Engineer: This site mixes exposed hydrophobic side chains with acidic and basic ones, spread over strands and loops. How does a nanobody cover the greasy patches without leaving charges unpaired? The target is a VapA/VapB family virulence-associated protein from Gilvimarinus.

Target sequence: MTAINEQPIRLATDFAKHCKGMLDASALSRAVQLLESTTENRLRTQTPLDAEGSLSSLIYYIKVRCCVAGGRCFSGRVWGQGLANSGTLCGDLYPAEGCSLDDVYCRTCEFTYTATPAYTAVYFFDFNELLLGHFQAGAVDKVYSAGKGEGGWR

Starting nanobody: EVQLQASGGGLVQAGGSLRLSCAASGSFSIIGYMAWYRQSPGKERELVAKSFYGSPRAADSVKGRFTISNDAAKNTVDLQMNSLKPEDTAVYYCNADIQEPEGGLSVYSDVWGQGTQVTVSS

Here is the predicted structure of the unmutated complex.
Amino acid sequence: MTAINEQPIRLATDFAKHCKGMLDASALSRAVQLLESTTENRLRTQTPLDAEGSLSSLIYYIKVRCCVAGGRCFSGRVWGQGLANSGTLCGDLYPAEGCSLDDVYCRTCEFTYTATPAYTAVYFFDFNELLLGHFQAGAVDKVYSAGKGEGGWR
Amino acid sequence: EVQLQASGGGLVQAGGSLRLSCAASGSFSIIGYMAWYRQSPGKERELVAKSFYGSPRAADSVKGRFTISNDAAKNTVDLQMNSLKPEDTAVYYCNADIQEPEGGLSVYSDVWGQGTQVTVSS
Repeated sequence: MTAINEQPIRLATDFAKHCKGMLDASALSRAVQLLESTTENRLRTQTPLDAEGSLSSLIYYIKVRCCVAGGRCFSGRVWGQGLANSGTLCGDLYPAEGCSLDDVYCRTCEFTYTATPAYTAVYFFDFNELLLGHFQAGAVDKVYSAGKGEGGWR
Repeated sequence: EVQLQASGGGLVQAGGSLRLSCAASGSFSIIGYMAWYRQSPGKERELVAKSFYGSPRAADSVKGRFTISNDAAKNTVDLQMNSLKPEDTAVYYCNADIQEPEGGLSVYSDVWGQGTQVTVSS
């Protein structure tokens, strides 16, 4: 019997659904295409970058952090309502195809996040909303949450 | 439903200034993200400046010359364009992500205004 949890994660489909309205239509399409070009096999053959992330629900905003082991830390904010809970997660950072870790560090100025019962992801964008990479980890909460904010790496 | 109205375009001499204004109307809870784009004939539309919860940024091509700002009294997001050059000639569009909390989620709607023509003569 094949376990349903072994199905490949379809990040591009999830991203398009959860980040609709957060990006210009052209920017959304470009990000989806980059995520679609990423297959499970390609992601498995990349050397992932160990990272620790957190989503902290505060009174006025959600604080999002992502620290690459031995590297820089991202910090960003999403104003408004957010998660019912906060959490720290171990995960991996994946630079987008054609982007280096330095591109992620130096060019990130905005982000989106998606939290589902199955996973948490943070997507990093430059000024033109070009996808530079994403952080992926396990679930923080049993409900769906998504948002857009600004931030950077230090 | 939110509507965006862009205004303030026109003809200006090189080195001059213009101020574009984008007014939002309708019922909405939060304007967290507003931007100005431009499109020249034969080119793709490009982002010029954006304001995210009042934090302004501008494209490298206009940095130091264009400034996006919020005017809470008028409920507008303005683009002050200084030291204008002929290559700034384009149709300028305003854009907003309207963010509303619904049932513990932020819901985003991407809204566009009509364009306003800016022409910079040499």

Analyst: Every structure and binding outcome here is a prediction, with no measurement behind it. Numbering runs sequentially along each chain, with no antibody scheme. Edits are always to the binder, and each variant is compared with the reference, the best design so far.

Engineer: Does Y53D, in CDR2, push affinity up or down?

Analyst: Far down, by prediction. The tyrosine rests against target W79, while the variant has no reliable docked position. A short, charged aspartate is probably a poor substitute for a ring beside tryptophan.

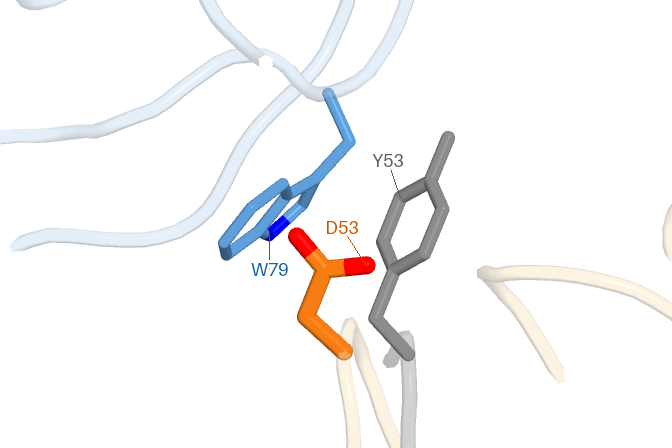
Y53D is laid onto the earlier pose near target W79, with old side chains gray, new ones orange and target residues blue in all close-ups. Dashes in these pictures mark polar contacts in a single prediction; a bond that most other predictions lack is treated as absent in the text.

Engineer: Do D97P and S106Y, both in CDR3, hurt binding?

Analyst: Yes, they are predicted to hurt it. Binder D97 packs against target M22 and forms a salt bridge with target K148, whereas proline only grazes the target's G21 and M22. Y106 makes fuller contact with target Q81 than serine does, and binder Y33 gains a hydrogen bond to target E129. The lost charge pair may outweigh these gains, but the edits aren't separated.

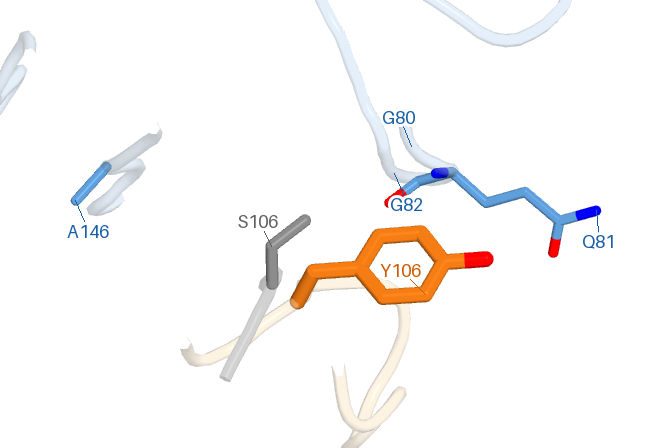
S106Y is shown with target G80, Q81, G82 and A146.

Engineer: Is the variant with A58H in CDR2 and Y108V in CDR3 stronger or weaker than the reference?

Analyst: Much weaker in the prediction, with no convincing pose. Binder A58 only brushes target F127, but Y108 lies across the target's G21, M22, G147 and K148 and hydrogen-bonds to the K148 backbone. Valine lacks both that reach and the hydroxyl, though the histidine could also be responsible.

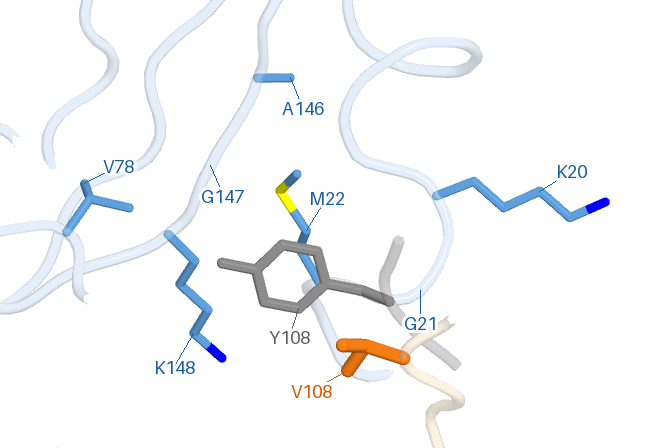
Y108V is laid onto the earlier pose among target K20, G21, M22, V78, A146, G147 and K148.

Engineer: Is P101I, in CDR3, worse at binding than the reference?

Analyst: No, it is predicted to be better, and becomes the reference. Proline hardly reaches target Q81, while isoleucine packs against it. The branched side chain plausibly covers the glutamine's methylene groups, and removing proline may also let the loop settle differently.

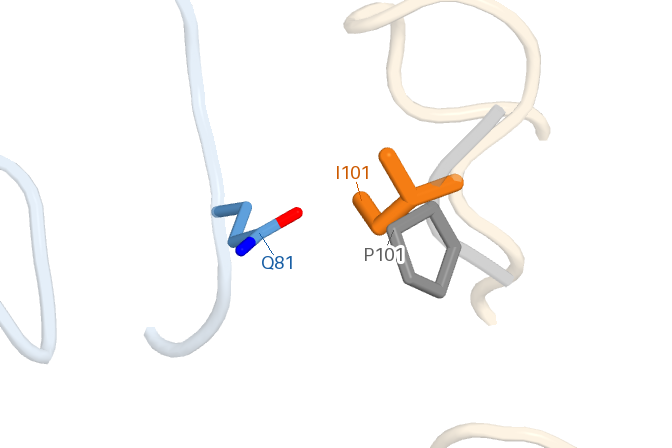
P101I is shown beside target Q81.

Engineer: With F52L in CDR2 and D110N in CDR3, is binding tightened or loosened?

Analyst: Tightened, by the look of the model, and both edits are carried forward. Leucine keeps the phenylalanine's packing on target G149 and E150 but gives up target E110 and K148, and binder R57 loses a salt bridge to E150. Binder D110 sits against target G21 and D24. As asparagine, it packs against target L23 and D24 and makes a backbone-to-backbone hydrogen bond with G21. Removing a negative charge beside D24 could relieve repulsion, but neither edit can be credited alone.

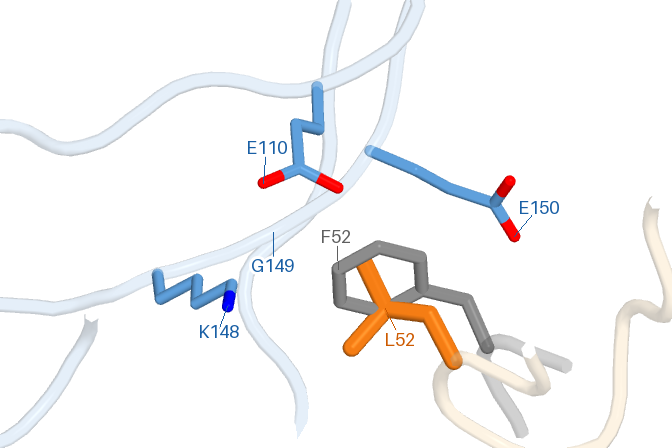
F52L is shown with target E110, K148, G149 and E150.

Engineer: Should Y33L in CDR1 together with Y53E count as a gain of binding?

Analyst: No, a predicted loss. Binder Y33 packs against target K148, and Y53 both packs against target W79 and hydrogen-bonds to its backbone. Their replacements make only glancing contacts. The binder's I30, D97 and Q99 now meet W79, but its S55, A59 and D97 lose their holds on target E150, F127 and M22, respectively. Removing both rings seems to shift the whole interface.

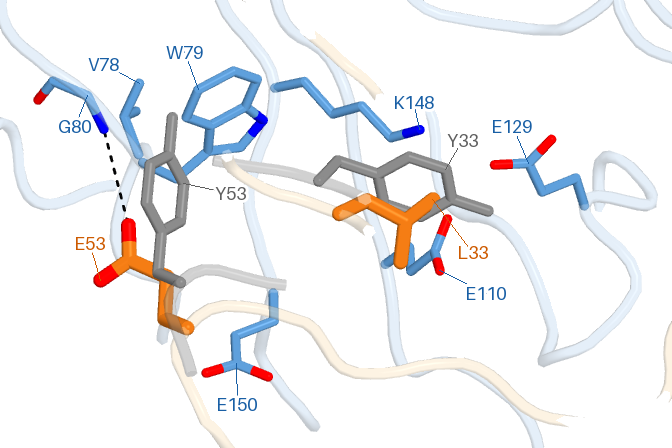
Y33L and Y53E are shown with target V78, W79, G80, E110, E129, K148 and E150.

Engineer: Would you expect D97S with S106D to move affinity up or down?

Analyst: Sharply down, as modelled, with no dependable pose. Serine cannot reproduce the salt bridge from binder D97 to target K148, and position 106, which only skims target Q81 and A146, acquires a charge. Both variants lacking D97 fare worse, suggesting that the charge pair matters, though both also alter S106.

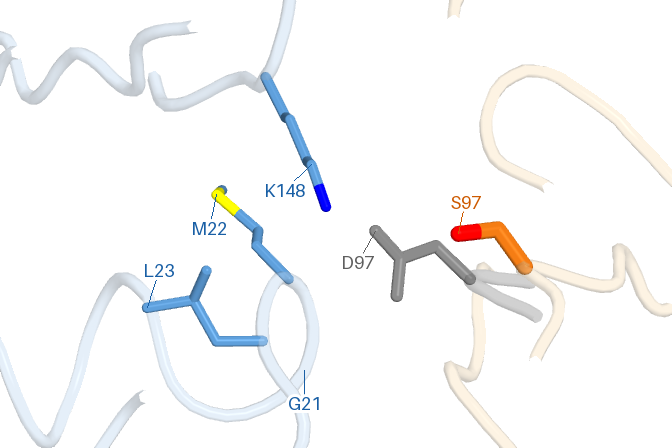
D97S is laid onto the earlier pose near target G21, M22, L23 and K148.

Engineer: Does Y53I hurt binding?

Analyst: Yes, the prediction says it does. Isoleucine still packs against target W79 and adds packing and a backbone hydrogen bond with target E150. However, the tyrosine's hydrogen bond to the W79 backbone disappears, as does binder D97's contact with target M22. Hydrophobic bulk apparently replaces only part of what tyrosine offers.

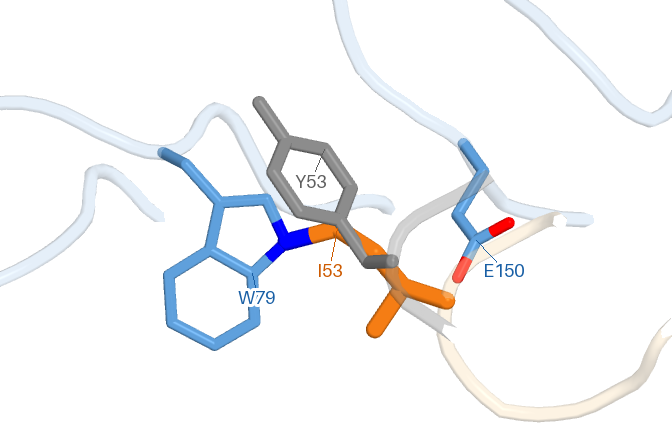
Y53I is shown with target W79 and E150, with the old binder laid onto the new pose.

Engineer: Is Y53P combined with R57Y, also in CDR2, a stronger or weaker binder?

Analyst: A far weaker one is predicted, and it finds no credible placement. Proline removes the ring and hydroxyl facing target W79 and constrains the backbone. The other edit replaces an arginine lying against target C109 and F127. This variant can't apportion the damage.

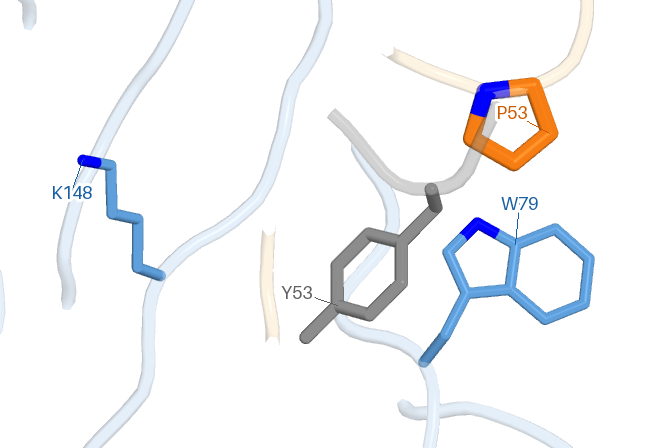
Y53P is laid onto the earlier pose near target W79 and K148.

Engineer: Is R57Y alone worse than the reference?

Analyst: Yes, far worse by prediction, again without a trustworthy pose. So this edit suffices for a large loss even with Y53 intact. Arginine's flexible chain can lie along target C109 and F127 with its positive tip near acidic E150, and a rigid, neutral ring presumably can't do the same.

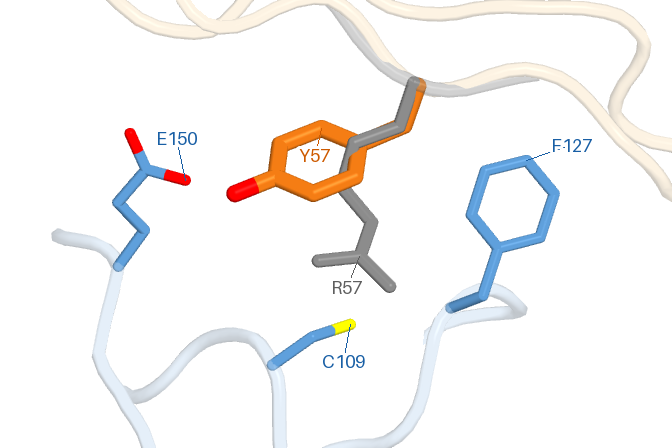
R57Y is laid onto the earlier pose near target C109, F127 and E150.

Engineer: Does Y108W tighten or loosen binding?

Analyst: It loosens it in the model. Tryptophan retains the packing on target G21 and M22, but loses target G147 and K148, including the hydrogen bond to the K148 backbone. At target E150, a salt bridge from binder R57 returns while the hydrogen bond from binder S55 goes. The larger ring appears unable to bridge both stretches of the target as tyrosine does.

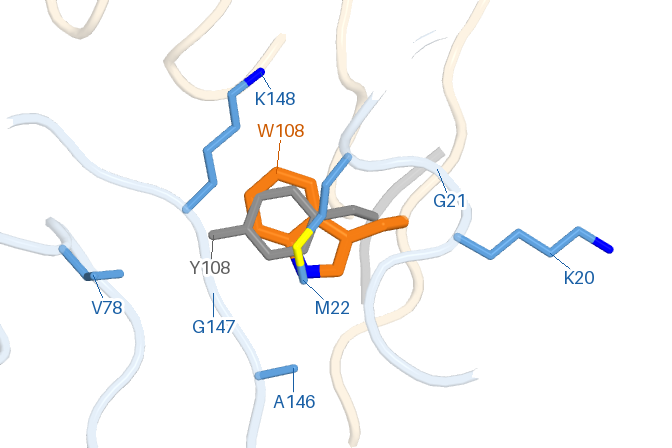
Y108W is shown among target K20, G21, M22, V78, A146, G147 and K148.

Engineer: Is A58K a gain-of-binding variant?

Analyst: No, it shows a large predicted loss. Lysine, like alanine, only brushes target F127, and binder D97 loses its packing on target M22. Those contacts don't explain a drop this big. The result does caution against blaming Y108V alone for the earlier loss alongside A58H.

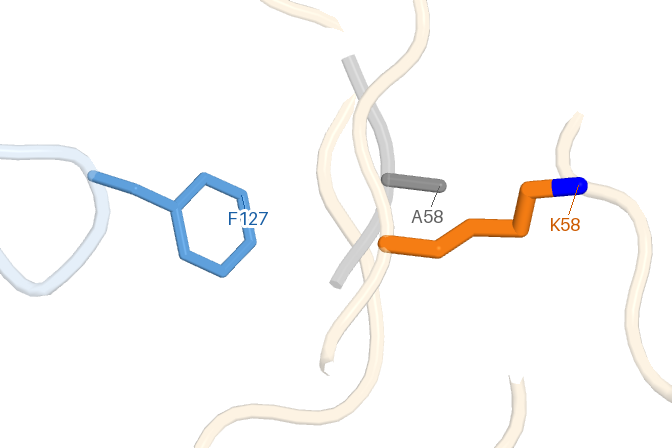
A58K is shown near target F127.

Engineer: Which way does G32F, in CDR1, push affinity?

Analyst: Up, according to the prediction, so it joins the reference. Glycine has no consistent target contact, whereas phenylalanine packs against target K148, and an aromatic face suits lysine's long chain and positive tip. Binder Y53 gains a hydrogen bond to the K148 backbone, while binder Y108 gives up its own bond and packing there. The net benefit probably comes from this reorganization around the lysine.

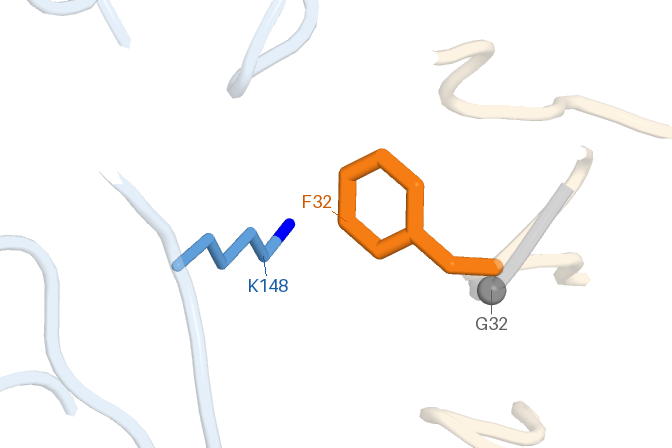
G32F is shown beside target K148.

Engineer: Do V107I and Y108W together hurt binding?

Analyst: Yes, the predicted loss is large. Neither valine nor isoleucine at 107 touches the target consistently. In this reference, binder Y108 packs against target G21, M22 and G147 and hydrogen-bonds to the backbone of target A146. Tryptophan again keeps only G21 and M22. That fits its earlier loss, although the bigger drop could reflect V107I or the changed reference.

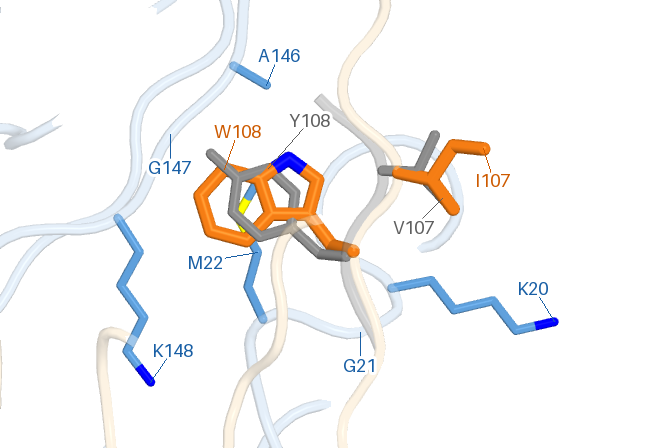
Y108W and V107I are shown with target K20, G21, M22, A146, G147 and K148.

Engineer: With F32 now present, is R57Y stronger or weaker than the reference?

Analyst: Much weaker, as computed. The arginine still lies against target C109 and F127, and the tyrosine variant again has no reliable pose. The added ring in CDR1 doesn't appear to compensate.

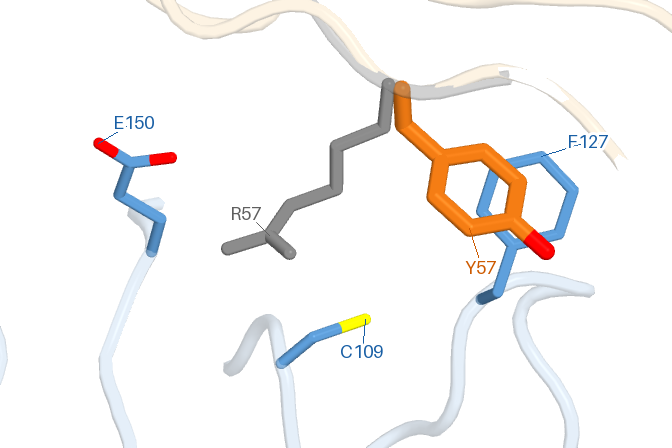
R57Y is laid onto the preceding reference's pose near target C109, F127 and E150.

Engineer: Which design comes out best overall?

Analyst: The one carrying P101I, F52L, D110N and G32F. It is predicted to bind far better than the start, with moderate confidence in the modelled interface.

Final sequence: EVQLQASGGGLVQAGGSLRLSCAASGSFSIIFYMAWYRQSPGKERELVAKSLYGSPRAADSVKGRFTISNDAAKNTVDLQMNSLKPEDTAVYYCNADIQEIEGGLSVYSNVWGQGTQVTVSS

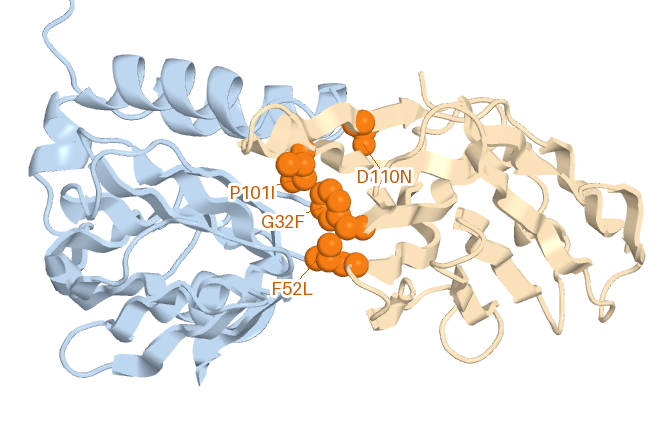
The final complex shows the target in pale blue, the binder in pale orange and the side chains that differ from the start as orange spheres.

Engineer: What does this target want from a binder?

Analyst: The predictions favor surrounding target K148 with aromatic rings at binder positions 32 and 33 and an aspartate at 97. They favor tyrosines at 53 and 108, which combine packing with hydrogen bonds to the target's backbone, one beside W79 and the other across G21, M22 and G147. Target F127 is covered by the binder's L47, K50, R57 and A59, with K50 also pairing with target E110, though of these only R57 is varied.

Isoleucine is favored at binder position 101, although its contact with target Q81 isn't evident in the final model. Leucine at 52 and neutral asparagine at 110 are supported as a pair. The predictions argue against an acid or isoleucine at 53, tyrosine at 57, lysine in place of the small alanine at 58, and tryptophan at 108. Extra bulk pays off at lightly engaged 32 and 101, but not at 58, so sparse contact alone doesn't make a position safe to enlarge.